Engineer: The target is a RelE/StbE family mRNA interferase toxin, from a bacterial type II toxin-antitoxin system.

Target sequence: MTIFYAKRFLKQYQKAPKYIHESFDERLKLFLENRSHPSLHYHPLHGPFEGKVSINVTGDWRTIFLEEKNGDLRFFAIGTHSELYK

Starting nanobody, numbered sequentially along the chain: QVQLVESGGGVVQAGGSLRLSCAASGSNLYFYAVAWYRQAPGNVRRLVAAIHPLTRITNYEDSVRGRFTISRDNAENTVSLQMNSLKPEDTAIYYCNVRPQSFDVDDSDSSWGQGTQVTVSS

In silico complex, binder last:
């Protein structure tokens, strides 16, 4: 399993507070252990993010990624709800 | 361009421990997949352990699981491999490798260190 990041995700991640970095690590571990865990709020997206999914990071923060058939993950964005869906 | 320097190799008795270190210049290792590979004489280079970018998620070869620990020190910009309960079959040159894991830039280059010898005597 390999994890890839879009350039946009990396820029957003670098601007995010330290507690978001820690939460992302914890949420990714939880997702890999149990993708159906209720606290993740895993759901498919539509429109410009068609084919991608969202999970909660913490608070108002979300991350948007694609799950490949081979189990690889591709992260596209991380940010607050209002930042991601403008 | 990332430049890598491995250190911490040496000669040790079976059952002993060594700690390898991979120090980087030119880029922040936090954003790279970092791995240790090893190559015994006459064999191909094989993955030993890896740590994912941005997370503490790790992978290990089965033969080292529970004995070796890969870790990242962001303040020192280093990745370490703690090797415990060493066996003669762990004898090899150990290489540090970094690979960018971005998918929307044209950067697939990886970088290798020069290697550090680990010799485990019985």
């Amino acid at each position: 399993m390999t994890i890839f990041y879009a350039k946009r995700f990396l820029k957003q991640y670098q601007k995010a507070p330290k507690y978001i970095h820690e939460s992302f690590d914890e949420r990714l571990k939880l997702f890999l252990e149990n993708r159906s865990h209720p606290s993740l709020h895993y759901h498919p997206l539509h429109g410009p993010f068609e084919g991608k999914v969202s999970i909660n990071v913490t608070g108002d923060w979300r991350t948007i990624f694609l799950e490949e058939k081979n189990g690889d993950l591709r992260f596209f964005a991380i940010g607050t709800h209002s930042e991601l869906y403008k | 361009q990332v430049q890598l320097v491995e250190s911490g190799g040496g000669v040790v008795q079976a059952g002993g421990s060594l700690r390898l270190s991979c120090a980087a210049s030119g880029s922040n290792l936090y954003f790279y997949a970092v791995a240790w590979y090893r190559q015994a004489p006459g064999n191909v280079r094989r993955l030993v352990a890896a740590i994912h970018p941005l997370t503490r998620i790790t992978n290990y070869e089965d033969s080292v699981r529970g004995r070796f620990t890969i870790s990242r020190d962001n303040a020192e910009n280093t990745v370490s491999l703690q090797m415990n309960s060493l066996k003669p079959e762990d004898t090899a040159i150990y290489y540090c490798n970094v690979r960018p894991q971005s998918f929307d830039v044209d950067d697939s280059d990886s970088s290798w260190g020069q290697g550090t010898q680990v010799t485990v005597s019985s």

Analyst: Every structure and binding outcome here is a prediction, and nothing has been measured.

Engineer: Is F31I/L54R in the binder predicted to weaken binding?

Analyst: Yes, it is. The mutant trades an aromatic ring in CDR1 for a branched side chain and puts a positive charge in place of a CDR2 leucine. Neither design has a reliable placement on the target, so contacts cannot explain the loss. The starting design remains the template, the best so far, on which the next mutant is built.

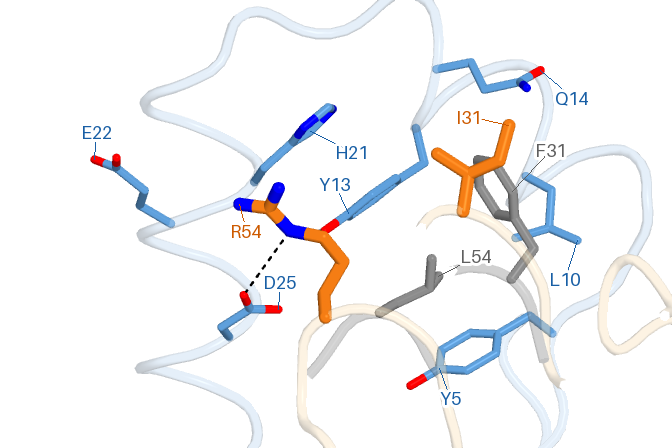
F31I/L54R near target Y5, Y13 and Q14, with old side chains in gray, new ones in orange and target residues in blue. Each close-up shows one of several predicted models, with close polar atoms joined by dashes; the text counts only contacts that most of the models share.

Engineer: Does Y30F compromise predicted recognition of the target?

Analyst: No, recognition looks essentially unaffected. The replacement removes a hydroxyl from CDR1 and keeps the ring. The pose is still uncertain, so this says little about what the hydroxyl might do in a settled complex. The template keeps Y30.

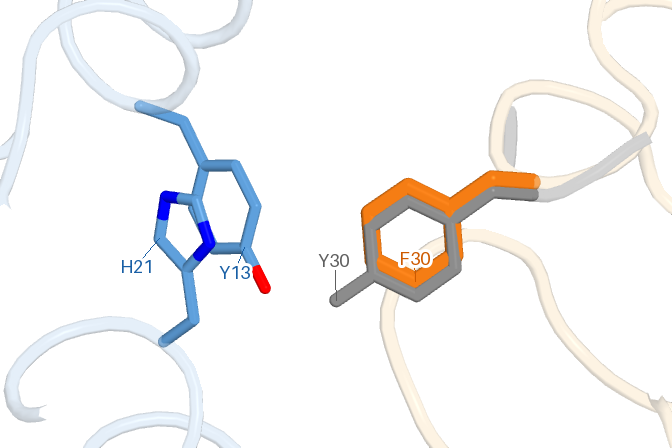
Y30F with target Y13 and H21.

Engineer: Evaluate the effect of Y30Q/L54F on the binder's predicted affinity.

Analyst: Predicted affinity decreases. CDR1 exchanges a ring for a flexible amide, while CDR2 takes on a bulkier hydrophobe. With no dependable pose before or after, I cannot say which matters. Both are dropped.

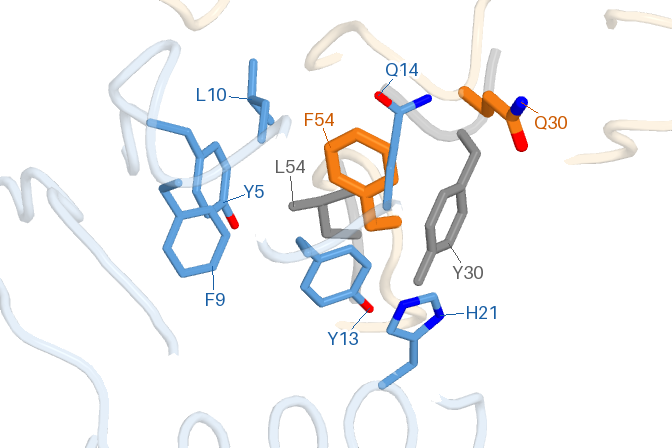
Y30Q/L54F with target Y5, L10, Y13 and Q14.

Engineer: Does R56I/D104N weaken binding in the model?

Analyst: Yes, it does. It removes a positive charge from CDR2 and a negative one from CDR3. The binder's placement is again unresolved, leaving no contacts to account for the result, and the template stands.

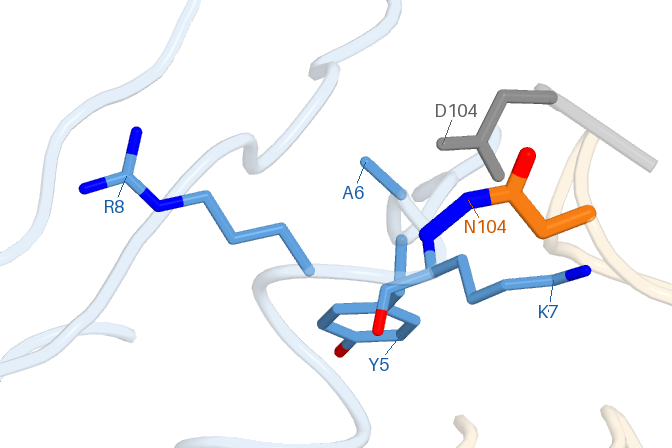
D104N with target A6, K7 and R8.

Engineer: Is F31Y/S102T expected to compromise recognition?

Analyst: No, predicted recognition improves greatly, and the binder now adopts a well-defined pose. Its Y31, in CDR1, rests against Q14 on a target helix. Its T102, in CDR3, only grazes target F4, Y5 and L10.

The added hydroxyl may suit the polar surroundings of Q14, and threonine's branched side chain may favor an extended loop beside the target's strand. The replacements arrive together, so neither can take the credit alone. This mutant becomes the template.

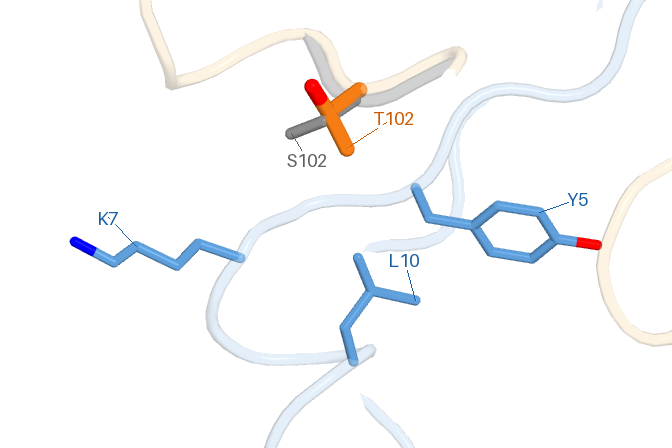
S102T with target Y5, K7 and L10.

Engineer: What does F103Y do to the computed affinity?

Analyst: It lowers it. In the template, F103 of CDR3 lies against target F4, Y5, A6, R74, F75 and F76, and its backbone hydrogen-bonds to that of Y5. Tyrosine keeps most of those neighbors but loses F75 and the backbone bond.

Further along the loop, binder D104 loses target A6 and its bond to the K7 backbone, and binder V105 leaves K7. I infer that the hydroxyl fits this largely hydrophobic patch poorly and shifts the loop. F103 stays.

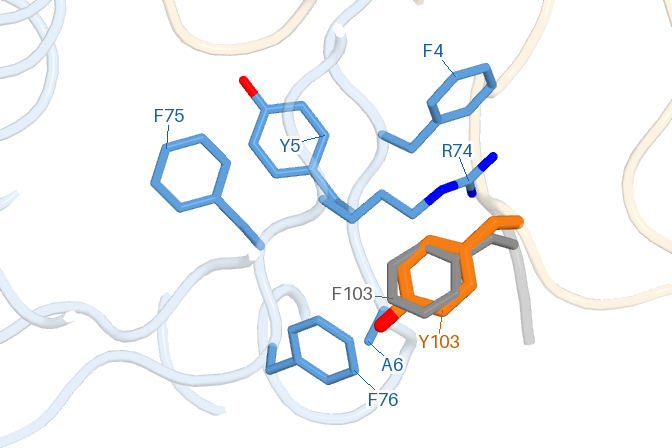
F103Y with target F4, Y5, A6, R74, F75 and F76.

Engineer: Is R56T predicted to weaken binding?

Analyst: No, it is predicted to strengthen it. R56 in CDR2 forms a salt bridge with D25 on a target helix and also bonds to it through its own backbone. Threonine gives up the salt bridge but keeps the backbone bond, sits against D25, and hydrogen-bonds to both D25 and K29.

A short hydroxyl side chain plausibly suits this acid and base pair better than a long cation that K29 could repel. Elsewhere, binder H52 gains contact with target M1 and binder Q101 with target F4, while F103 loses target F75. T56 joins the template.

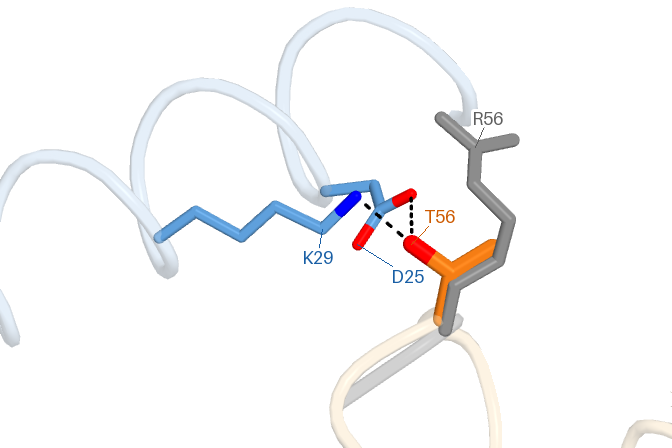
R56T with target D25 and K29.

Engineer: Does Y31Q compromise recognition in the prediction?

Analyst: Yes, recognition is compromised. Y31 leans on target Q14, whereas glutamine finds no stable partner. The neighboring binder Y30 also loses its hydrogen bond and packing with target Y13, and a new contact between T102 and target L10 does not make up for it. The ring probably offers a broad surface that a flexible amide cannot, so Y31 is retained.

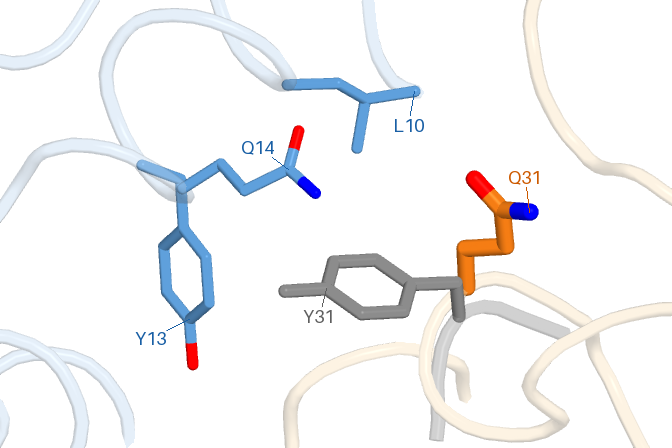
Y31Q with target L10, Y13 and Q14.

Engineer: Evaluate the effect of P53L/F103H on modelled affinity.

Analyst: Modelled affinity falls sharply, although the replaced positions keep their partners. L53 in CDR2 still touches target Y5 and bonds to it through its backbone, and H103 retains the contacts of F103.

The visible losses are in CDR1, where Y30 leaves target Y13 and Y31 leaves Q14, although binder H52 gains a bond to the target's M1 backbone. Removing proline may loosen CDR2, and histidine may be too polar for its patch, but the contacts do not single out a cause. The template is unchanged.

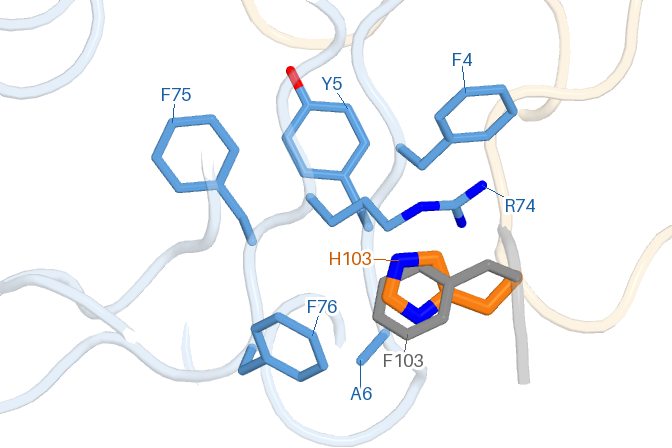
F103H with target F4, Y5, A6, R74 and F76.

Engineer: Would Y30F/I57H be expected to weaken binding?

Analyst: Yes, it would. F30 still touches target Y13 but has no hydroxyl to bond with it. In CDR2, I57 lies along target L28, K29 and L32, while histidine keeps only L32 and reaches M1 instead. Binder T55 picks up target L28, and binder H52 loses M1.

Isoleucine seems the better match for a helix face made of leucines and a lysine's hydrocarbon stem. Y30F alone was neutral, but in a design with an uncertain pose, so the blame cannot be firmly divided. Neither replacement is kept.

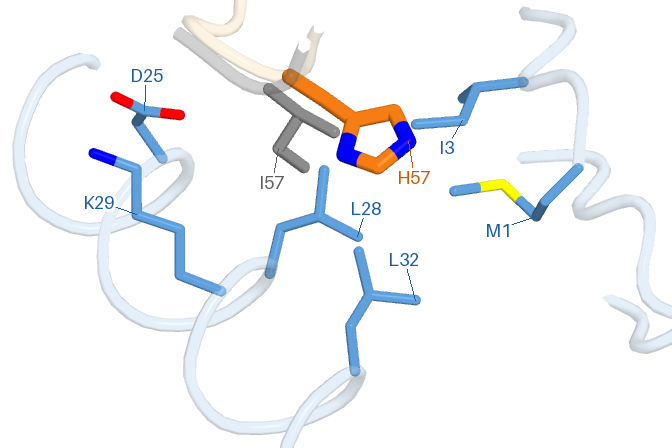
I57H with target M1, L28, K29 and L32.

Engineer: Does D104Y compromise the predicted recognition?

Analyst: Yes, it does. D104 in CDR3 nestles against target A6 and K7 and hydrogen-bonds to the K7 backbone. Tyrosine makes no lasting contact. Binder V105 also loses K7, and F103 loses its backbone bond to target Y5, even as it regains F75.

A small carboxylate is well suited to accepting a bond from a backbone amide at the start of a helix, and a large ring probably cannot fill that role. D104 stays.

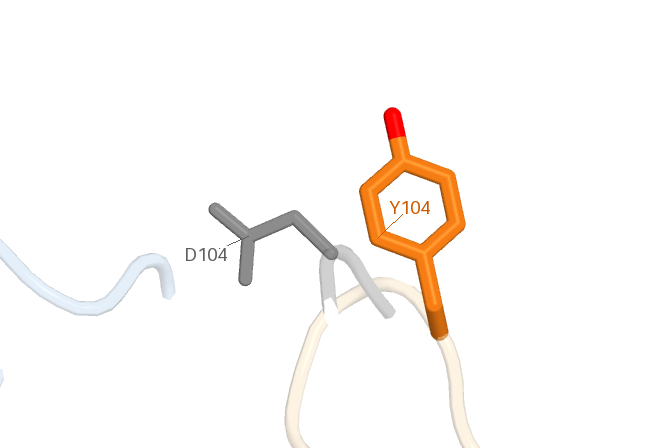
D104Y, with the old binder laid onto the new pose and no target residue close enough to draw.

Engineer: How does F103P affect the expected affinity?

Analyst: Expected affinity decreases. Of the patch that F103 covers, proline touches only target F4, and the backbone bond to Y5 disappears. Binder Q101 loses target F4, and D104 loses A6 and its bond to the K7 backbone.

Proline has neither the reach of a phenyl ring nor a backbone amide hydrogen to donate, which likely costs both packing and pairing with the strand. The mutant is set aside.

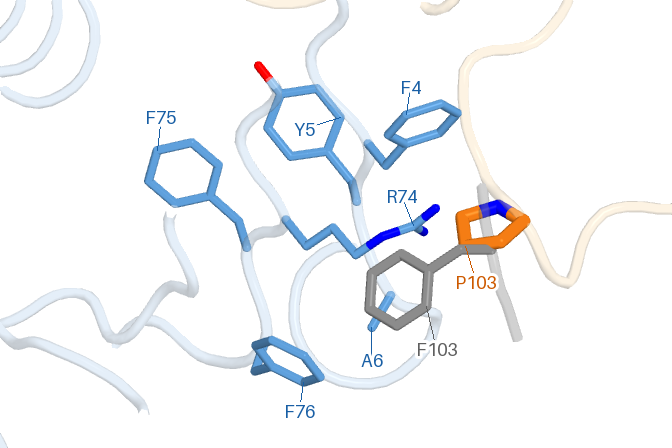
F103P with target F4, Y5, A6, R74 and F76.

Engineer: Does Y31T weaken the modelled binding?

Analyst: Yes, it does. Threonine loses the contact that Y31 makes with target Q14 and finds nothing stable in its place, with no other contact changes. Since it also carries a hydroxyl, that group alone is evidently not enough. Together with Y31Q, this suggests that the ring's size and shape matter. The template keeps Y31.

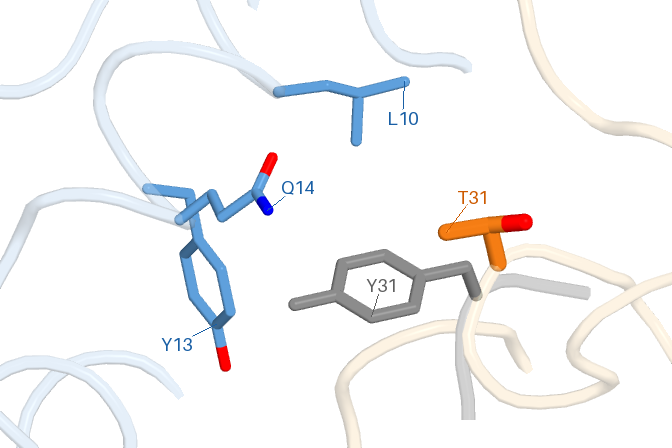
Y31T with target L10, Y13 and Q14.

Engineer: Is recognition predicted to be compromised by H52Q?

Analyst: No, it is predicted to improve. H52 in CDR2 rests against target M1 and I3. Glutamine lets go of M1, stays against I3, and adds a hydrogen bond to the I3 backbone. Its flexible amide can probably reach the edge of this strand at an angle the histidine ring cannot. Q52 is carried into the template.

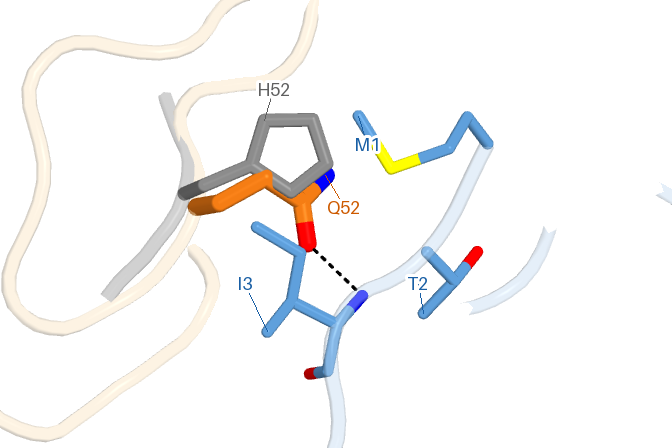
H52Q with target M1, T2 and I3.

Engineer: Evaluate the effect of P100S on predicted affinity.

Analyst: Predicted affinity increases. Neither proline nor serine at this CDR3 position makes a persistent contact with the target. The gain appears next door, where binder Q101 forms a hydrogen bond to the target's I3 backbone. The effect is presumably indirect: releasing proline's constraint may let the loop settle along the strand. This mutant is the new template.

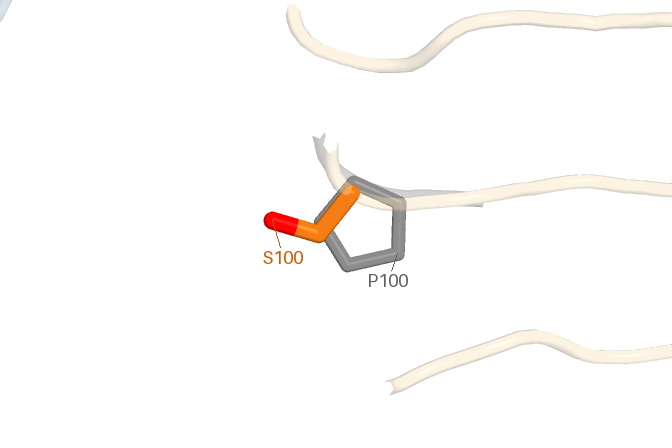
P100S, with no target residue close enough to draw.

Engineer: Does D104W weaken binding, according to the predictions?

Analyst: Yes, severely. Tryptophan abandons the contacts of D104 with target A6 and K7, including the bond to the K7 backbone, and lies against R74 instead. As with D104Y, binder F103 loses its backbone bond to target Y5, and V105 loses K7. A bulky ring here seems to pull this stretch of CDR3 out of position, so D104 remains.

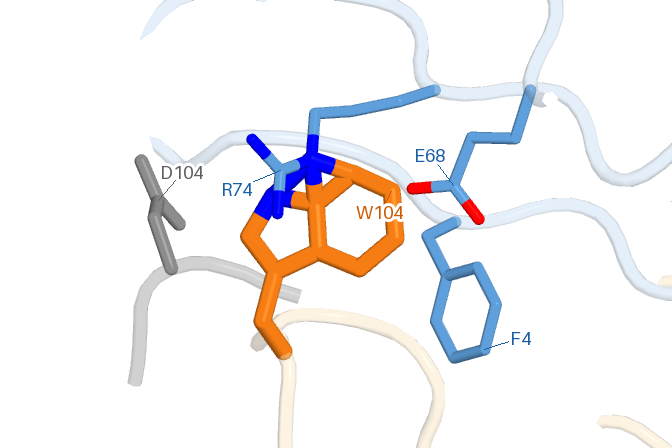
D104W, with the old binder laid onto the new pose, and target F4, E68 and R74.

Engineer: Does L54G/F103Q compromise the computed recognition?

Analyst: Yes, badly, and the binder no longer has a reliable pose. In the template, L54 lies against target Y5 and Y13, while F103 covers the patch around F4 and F76. Glycine removes one hydrophobic side chain and glutamine makes the other polar. That plausibly undermines CDR2 and CDR3 at once, though their shares cannot be separated. The template holds.

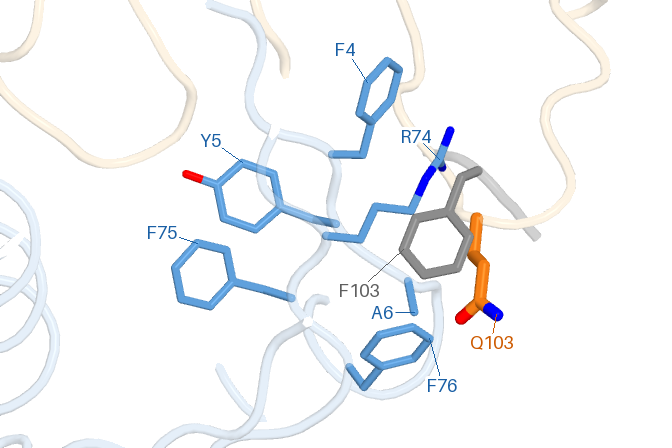
F103Q with target F4, Y5, A6, R74 and F76.

Engineer: What effect does F103I have on modelled affinity?

Analyst: Modelled affinity decreases. Isoleucine keeps the same target neighbors as F103 and the backbone bond to Y5. However, binder T102 loses target L10, and D104 loses A6 and its bond to the K7 backbone, while Q101 gains target T2. Hydrophobicity alone appears insufficient, and the flat phenyl ring may be what positions the adjoining residues. F103 is kept.

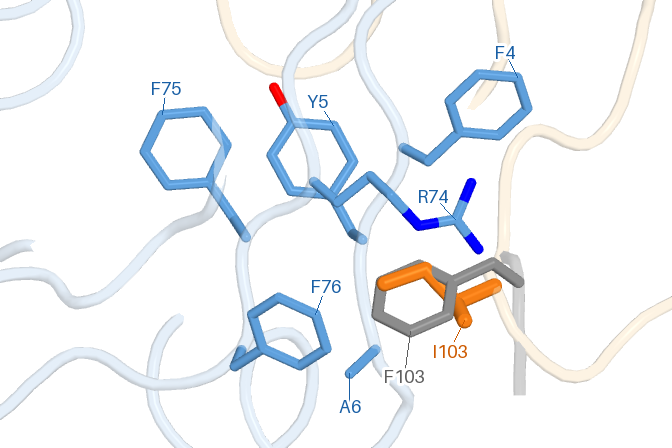
F103I with target F4, Y5, A6, R74 and F76.

Engineer: Is Y30S predicted to weaken binding?

Analyst: No, predicted binding looks about the same. Serine loses the hydrogen bond and packing that Y30 has with target Y13, but binder Y31 now touches Y13 and may compensate. With no clear gain, the template keeps Y30.

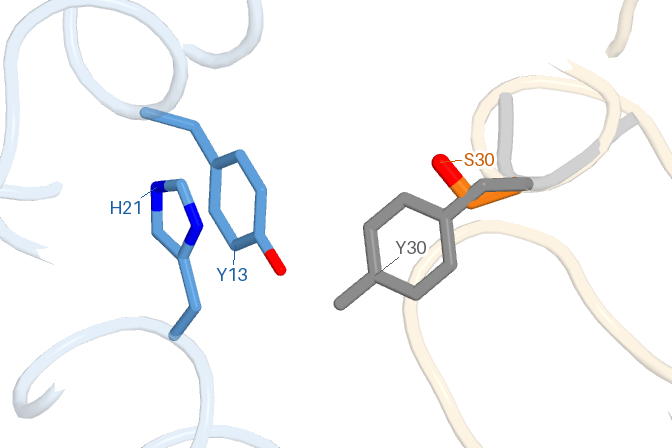
Y30S with target Y13 and H21.

Engineer: Which design comes out best overall?

Analyst: The one carrying F31Y/H52Q/R56T/P100S/S102T. It is predicted to bind far better than the starting design, with a confidently modelled interface.

Final sequence: QVQLVESGGGVVQAGGSLRLSCAASGSNLYYYAVAWYRQAPGNVRRLVAAIQPLTTITNYEDSVRGRFTISRDNAENTVSLQMNSLKPEDTAIYYCNVRSQTFDVDDSDSSWGQGTQVTVSS

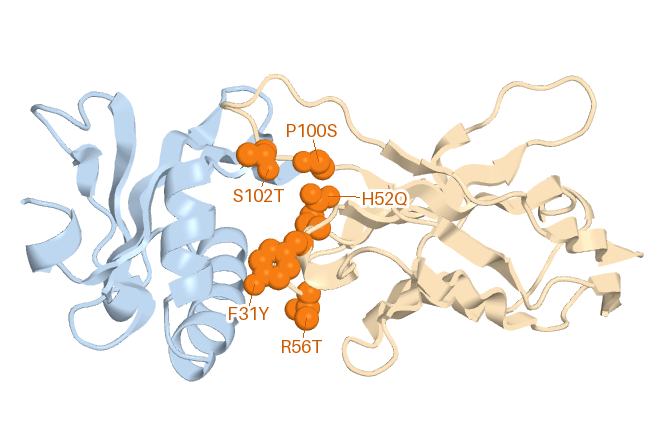
The whole final complex, with the target in pale blue, the binder in pale orange and side chains that differ from the start as orange spheres.

Engineer: What does this target want from a binder?

Analyst: The predictions favor a binder that hydrogen-bonds to the target's backbone from I3 to K7 and covers the hydrophobic surface beside it. In CDR3, that means F103 against target F4 and F76, and the small, acidic D104 at the K7 backbone. Binder Q101 bonds to target I3 and Y5, apparently helped by serine in place of proline at 100, while T102 and V105 touch target L10 and K7.

In CDR2, they favor an amide at 52 for the target's I3 backbone and a short hydroxyl side chain at 56 for D25 and K29. The best design also keeps P53 and L54 against target Y5 and I57 against L28 and L32, although these were only replaced in pairs with other positions. In CDR1, tyrosine is favored at 31, against target Q14, while position 30 tolerates serine.

The predictions argue against bulky aromatics at 104, glutamine or threonine at 31, and tyrosine, isoleucine or proline at 103. Histidine and glutamine at 103 also fare poorly, though only paired mutants test them.